Side-chain replacements in a nanobody designed against YhcF

The target is the DNA-binding transcriptional regulator YhcF (GntR family) from Dermacoccaceae.

Target sequence: MFIPQRNAAVAGENAKVFTIDRESAQPTYEQICDQVAEGVRAGDFVVGSKLPTVRGLAADLRIAPGTVAKAYTELERSGLIVTRGRAGTFICAGQDTAAEELERAARELVVRVRRWNPARADVLAVVEQALKQDGIN

Starting nanobody, numbered sequentially along the chain: EVQLVESGGGLVQPGGSLRLSCVGSGRDLSNYYLGWYRQAPGQEPEFLARINMGGRAKYADSVKGRFTISRDLAKSTVYLQMDYLKPEDTAVYYCNAIDFFTGRQAWGQGTQVTVSS

This is the structural model for those sequences.
């Protein structure tokens, strides 16, 4: 008879969990930002979902509190979260925020690729393919 | 460190219903995947259901339509409603919590469910 505590990998089999890759060239605070944003897009978080405190998350991940604080500041600047003082930090990706983020992301794409002089149709096709891969219809 | 305690198991006749409860303590469960597994003697553990931080549930095909996972975060409790129980549902049922941010898991001690005529 198996005791589930000895088979932790079985329990986590179909759950996406947060991971920090300390050997990555990507700064740790950006890894935090990206994975929280992905949690929102994947439906793991919804508007009103509460995030851990800065201190709590830093302790749990064994990283500097300043790193988590920087990530939360960036997430708040992009409109995905809001800090409500002692009440905590919450997901707040509303429609206006999502629309503003979409517009900003589209502008960044154009800036990044303009030096390659891509054809309009090619840019649109690549974006459409990316949407299909993520299941956005 | 979250600690989980299951309850609600017991003996039930085929076709009957049971509701399992799992109370968590030590931490707010809002950032956890919460789930149920079962294990019969001599068998591998079986995933049954999981509810994510946003409240969306997933079910194993073997129990879809018969089992319903739900939660009450204010009470730090996750539930498994089991309907139309069959003898093959006989097992020890375990509550599981997976911290989204750390990947750390907690397990309850289990509660026995026996479905017998």
């Amino acid at each position: 008879m198996f005791i589930p505590q000895r088979n932790a990998a079985v329990a986590g089999e179909n759950a996406k969990v947060f991971t920090i890759d300390r050997e990555s060239a990507q700064p740790t605070y950006e890894q935090i930002c990206d994975q929280v944003a992905e949690g929102v897009r994947a439906g793991d978080f919804v508007v009103g979902s509460k995030l851990p405190t800065v201190r709590g998350l830093a302790a749990d991940l064994r990283i500097a509190p300043g790193t988590v604080a920087k990530a939360y500041t960036e997430l708040e600047r992009s409109g995905l979260i809001v800090t409500r003082g002692r009440a905590g930090t919450f997901i707040c990706a509303g429609q206006d925020t999502a629309a503003e983020e979409l517009e900003r992301a589209a502008r960044e794409l154009v800036v990044r690729v303009r030096r390659w002089n891509p054809a309009r149709a090619d840019v649109l096709a690549v974006v459409e393919q990316a949407l299909k891969q993520d299941g956005i219809n | 460190e979250v600690q989980l305690v299951e309850s609600g198991g017991g003996l039930v006749q085929p076709g009957g219903s049971l509701r399992l409860s799992c109370v968590g303590s030590g931490r707010d469960l809002s950032n956890y995947y919460l789930g149920w597994y079962r294990q019969a003697p001599g068998q591998e553990p079986e995933f049954l259901a999981r509810i994510n931080m946003g409240g969306r549930a997933k079910y194993a095909d073997s129990v879809k339509g018969r089992f319903t996972i739900s939660r009450d975060l204010a009470k730090s409790t996750v539930y498994l409603q089991m309907d139309y129980l069959k003898p093959e549902d006989t097992a020890v049922y375990y509550c599981n919590a997976i911290d989204f941010f750390t990947g750390r898991q907690a397990w309850g001690q289990g509660t026995q469910v026996t479905v017998s005529s």

All structures and binding changes described here are predictions from a computer model, not laboratory measurements.

The first mutant, N52R in CDR2, ranks lower than the starting design, which remains the template. Binder Asn52 hydrogen-bonds to the target's Gly43 backbone and to Asp44. Arginine could pair with the aspartate, but its length may suit this short-range network poorly. The mutant has no reliable modelled position on the target, so this is an inference.

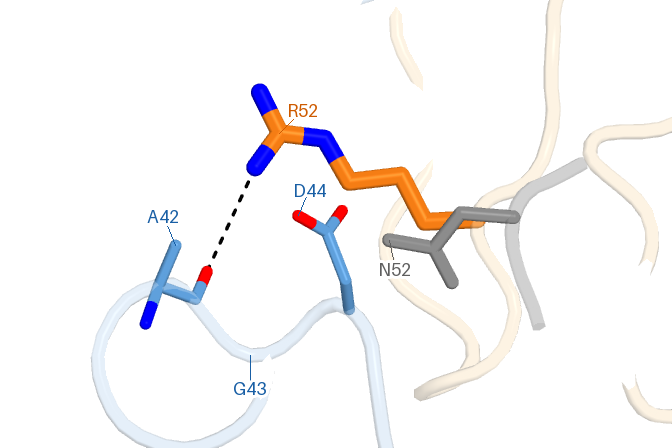
N52R beside target Ala42, Gly43 and Asp44, with the old side chain in gray, the new one in orange and target residues in blue. Here and below, any dashes link polar atoms that lie close in one sampled model; only those that persist from model to model count as bonds in the text.

With R27L/N31Q/G54R, computed binding goes down. In the template's CDR1, Arg27 forms a salt bridge with target Asp60, while Asn31 hydrogen-bonds to the target's Lys50 backbone and rests on Pro52. Gly54 in CDR2 makes a backbone hydrogen bond with target Asp44. Leucine cannot keep the salt bridge, but the mutant's placement is uncertain and no single replacement can be blamed.

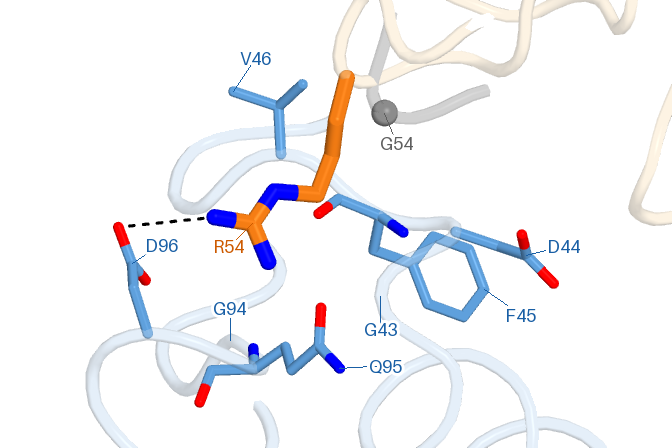
G54R with target Gly43, Asp44, Phe45 and Val46.

N31S/D99S/F100L also comes out behind in the prediction, without a dependable pose. It removes CDR3 Asp99 from beside the like-charged target Asp60, which might help. However, it also shortens Asn31 and removes the Phe100 ring that lies against target Val17, Phe18 and Phe45. Lost packing could outweigh any electrostatic relief.

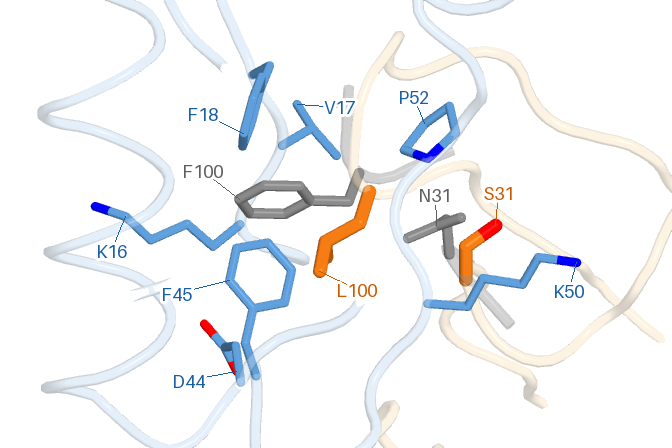
F100L and N31S with target Val17, Phe18, Phe45, Lys50 and Pro52.

The predicted effect of I98V in CDR3 is negative. Binder Ile98 only grazes target Ala11, Ala15 and Val17, and the model cannot place the valine mutant with confidence. Such light contacts do not explain why losing one methyl group matters.

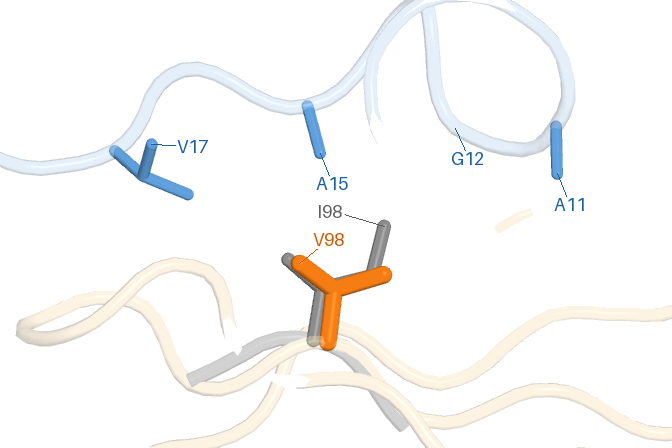
I98V near target Ala11, Gly12, Ala15 and Val17.

G103A in CDR3 leaves computed binding about level, and the template is retained. Binder Gly103 only brushes target Val17, whereas the alanine methyl packs against it. There appears to be room for the extra group but little to gain from it.

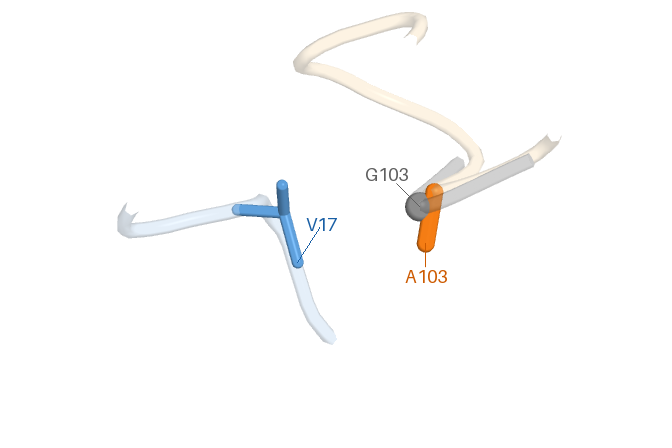
G103A next to target Val17.

The N52R/G103Y/Q105I mutant is less likely to bind, by the model, and yields no trustworthy complex. It repeats the arginine that was unfavorable alone, puts a large ring at position 103 by target Val17, and replaces CDR3 Gln105, which lies against target Ala8. The effects of the two CDR3 replacements cannot be separated from that of Arg52.

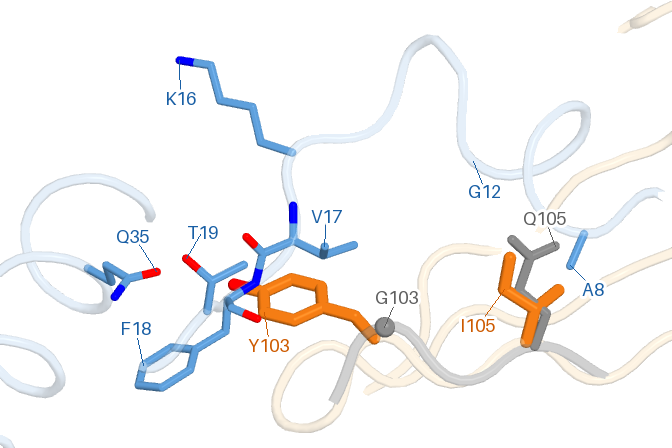
G103Y and Q105I laid onto the template's pose, with target Ala8, Lys16, Val17 and Phe18.

T102V in CDR3 ranks lower. Binder Thr102 sits against target Asp60, and valine keeps its shape while exchanging a hydroxyl for a methyl. The new contacts cannot be established, but a wholly nonpolar group is plausibly a poor neighbor for the carboxylate.

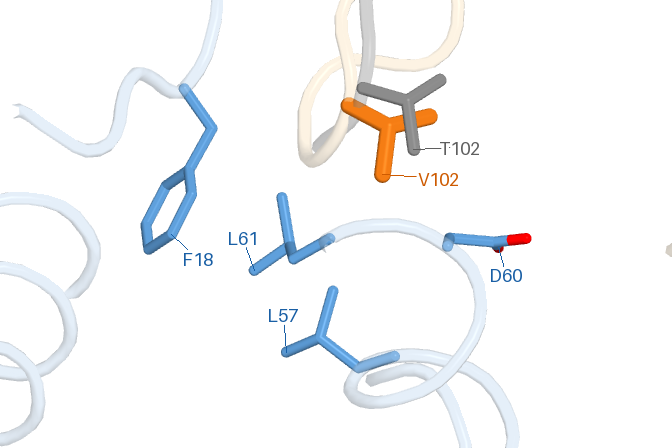
T102V with target Phe18, Leu57, Asp60 and Leu61.

D99H/G103D/Q105R comes out roughly even in the prediction and is not adopted. His99 removes the like-charge pairing with target Asp60 and lightly touches target Val17, against which Asp103 now packs. Arg105 finds no lasting partner in place of target Ala8, and framework Pro45 loses contact with target Phe2. Gains and losses may cancel.

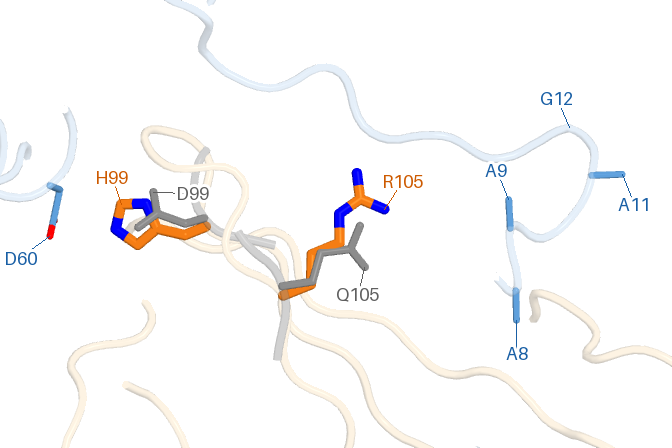
Q105R and D99H with target Ala8, Ala9, Ala11, Gly12 and Asp60.

Computed binding goes down with F101Y in CDR3. Binder Phe101 occupies a hydrophobic patch formed by target Phe18, Phe45, Pro52 and Leu57. The mutant's pose is unresolved, but the added hydroxyl probably lacks either room or a polar partner there.

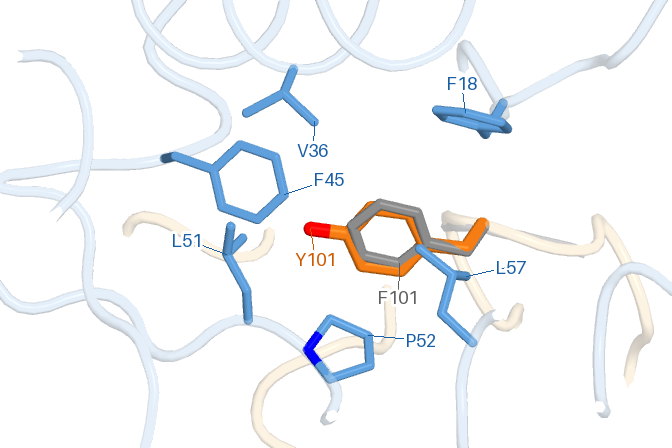
F101Y laid onto the template's pose, among target Phe18, Val36, Phe45, Leu51, Pro52 and Leu57.

D99N comes out ahead in the prediction and becomes the template. The neutral amide keeps the size of the binder's aspartate and makes only light contact with target Asp60, so relief of charge repulsion is the likely cause. The earlier mutants lacking this charge carried other replacements that may have masked the benefit. Elsewhere, binder Arg104 is no longer close to the like-charged target Arg62, while binder Tyr33 and Arg50 lose packing on target Lys16 and Ala15, respectively.

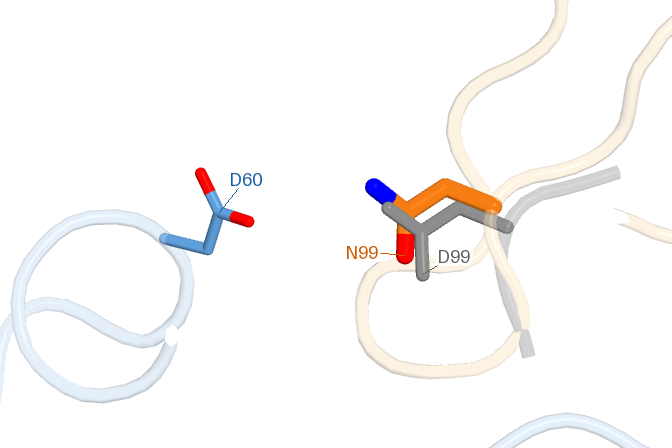
D99N beside target Asp60.

On this template, M53N in CDR2 ranks far lower and cannot be positioned reliably. Binder Met53 lies across target Asp44 and Phe45. The shorter, polar asparagine probably cannot reproduce the way methionine's flexible, nonpolar chain covers the aromatic ring.

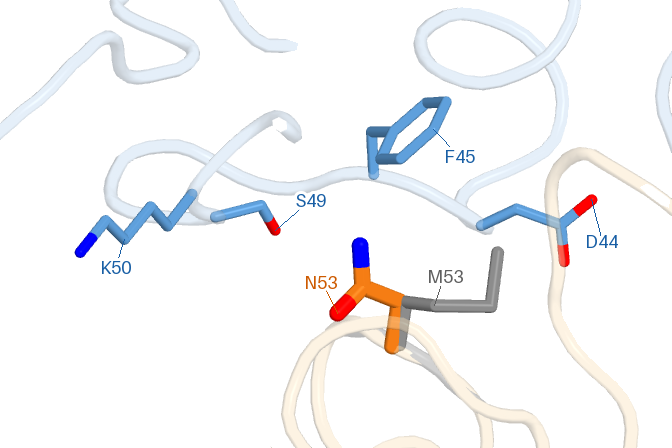
M53N with target Asp44, Phe45, Ser49 and Lys50.

The predicted effect of F100E is strongly negative. Binder Phe100 packs against target Phe18 and Phe45 and shares a backbone hydrogen bond with Phe18. Although no credible pose emerges, glutamate would be expected to forfeit the ring contacts and bring a charge onto a nonpolar surface.

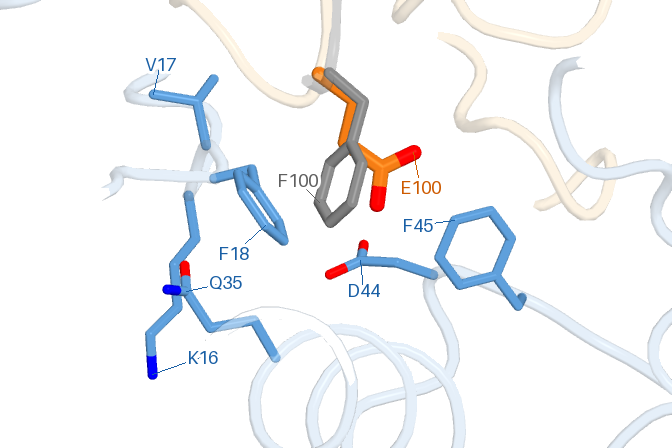
F100E laid onto the template's pose, with target Val17, Phe18, Asp44 and Phe45.

F101G is much less likely to bind, by the model, and its placement is likewise uncertain. Glycine leaves no side chain to meet target Phe18, Phe45, Pro52 and Leu57, and may loosen CDR3. Together with the tyrosine result, this suggests that the patch needs to be filled by a large, wholly nonpolar group.

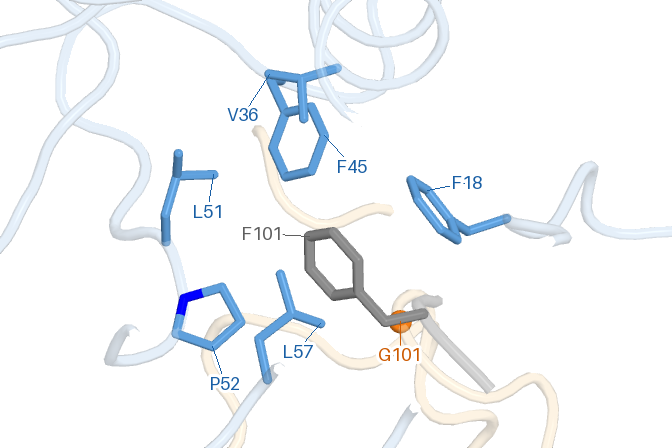
F101G laid onto the template's pose, among target Phe18, Phe45, Pro52 and Leu57.

With N31W/N52R/T102S, computed binding goes up, and this mutant becomes the template. Where binder Asn31 touched only target Pro52, the broad Trp31 ring covers Lys50, Leu51 and Pro52. Arg52 trades hydrogen bonds to target Gly43 and Asp44 for a salt bridge with Asp44, and Ser102 keeps a hydroxyl-bearing side chain against target Asp60. Binder Asp28 gains a salt bridge with target Lys50, although binder Tyr33 loses packing on Asp44 and Arg104 again approaches target Arg62. The wider tryptophan contact is a plausible contributor, but this mutant does not isolate it.

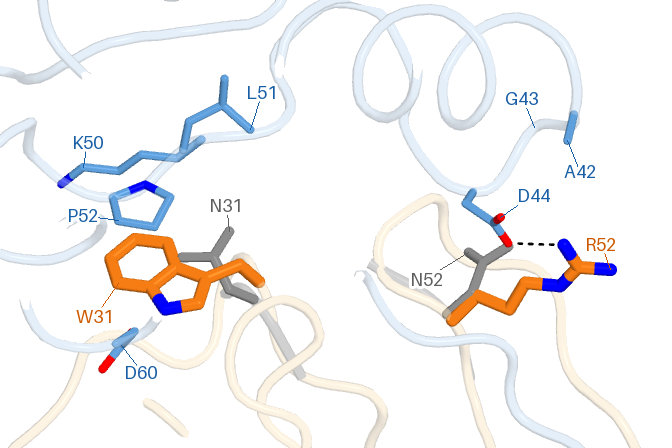
N31W and N52R with target Gly43, Asp44, Lys50, Leu51 and Pro52.

Q105N ranks about the same, so the template is unchanged. Binder Gln105 now only skims target Arg6, and asparagine skims Ala11 instead, while binder Arg50 loses packing on target Glu13. Position 105 appears to be peripheral.

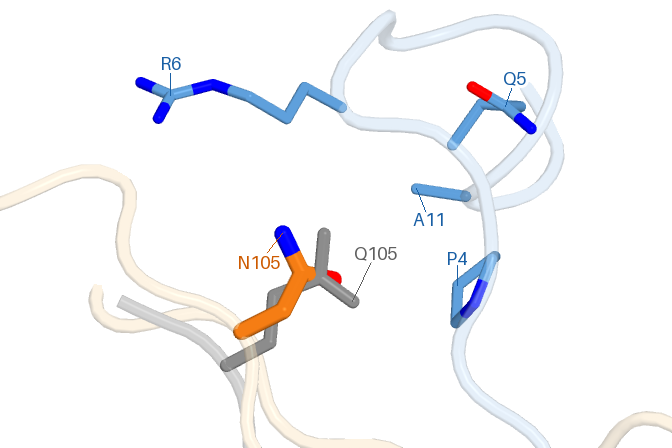
Q105N near target Pro4, Gln5, Arg6 and Ala11.

The reversion R52N ranks higher and is kept. Binder Asn52 gives up the salt bridge with target Asp44 and recovers the hydrogen bond to the Gly43 backbone. Asparagine thus outranks arginine in both backgrounds, suggesting that a compact fit matters more here than charge pairing. The earlier gain is therefore best attributed to N31W, T102S or both.

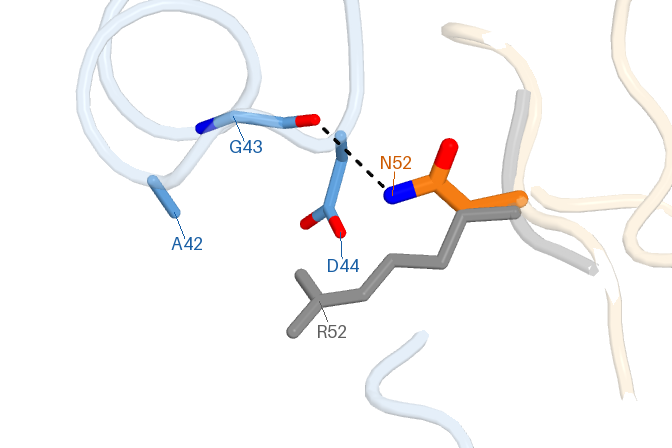
R52N beside target Ala42, Gly43 and Asp44.

This mutant, carrying N31W/D99N/T102S, is the best overall. It ranks far higher than the starting design and has a confidently predicted interface, in which binder Asn99 hydrogen-bonds to target Asp60 and binder Arg27 and Arg104 both form salt bridges with it.

Final sequence: EVQLVESGGGLVQPGGSLRLSCVGSGRDLSWYYLGWYRQAPGQEPEFLARINMGGRAKYADSVKGRFTISRDLAKSTVYLQMDYLKPEDTAVYYCNAINFFSGRQAWGQGTQVTVSS

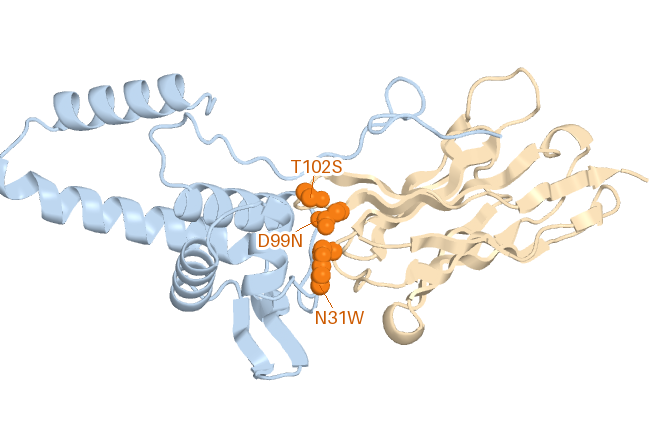
The whole final complex, with the target in pale blue, the binder in pale orange and side chains that differ from the start as orange spheres.

The predictions favor a binder that covers the target's hydrophobic surface around Phe18 and Phe45 with phenylalanines at 100 and 101 and methionine at 53. Shrinking these side chains or making them more polar is disfavored, and isoleucine is preferred to valine at 98. Around target Asp60, the model favors neutral or positive polar partners: asparagine at 99, a small hydroxyl side chain at 102, and the retained arginines at 27 and 104. An acid at 99 and valine at 102 are best avoided. Beside target Gly43 and Asp44, asparagine at 52 is preferred to arginine, even when arginine forms a salt bridge. Tryptophan at 31 appears well suited to the target's Lys50–Pro52 stretch, although its benefit is not separated from that of Ser102. Positions 103 and 105 tolerate modest changes but offer no predicted gain.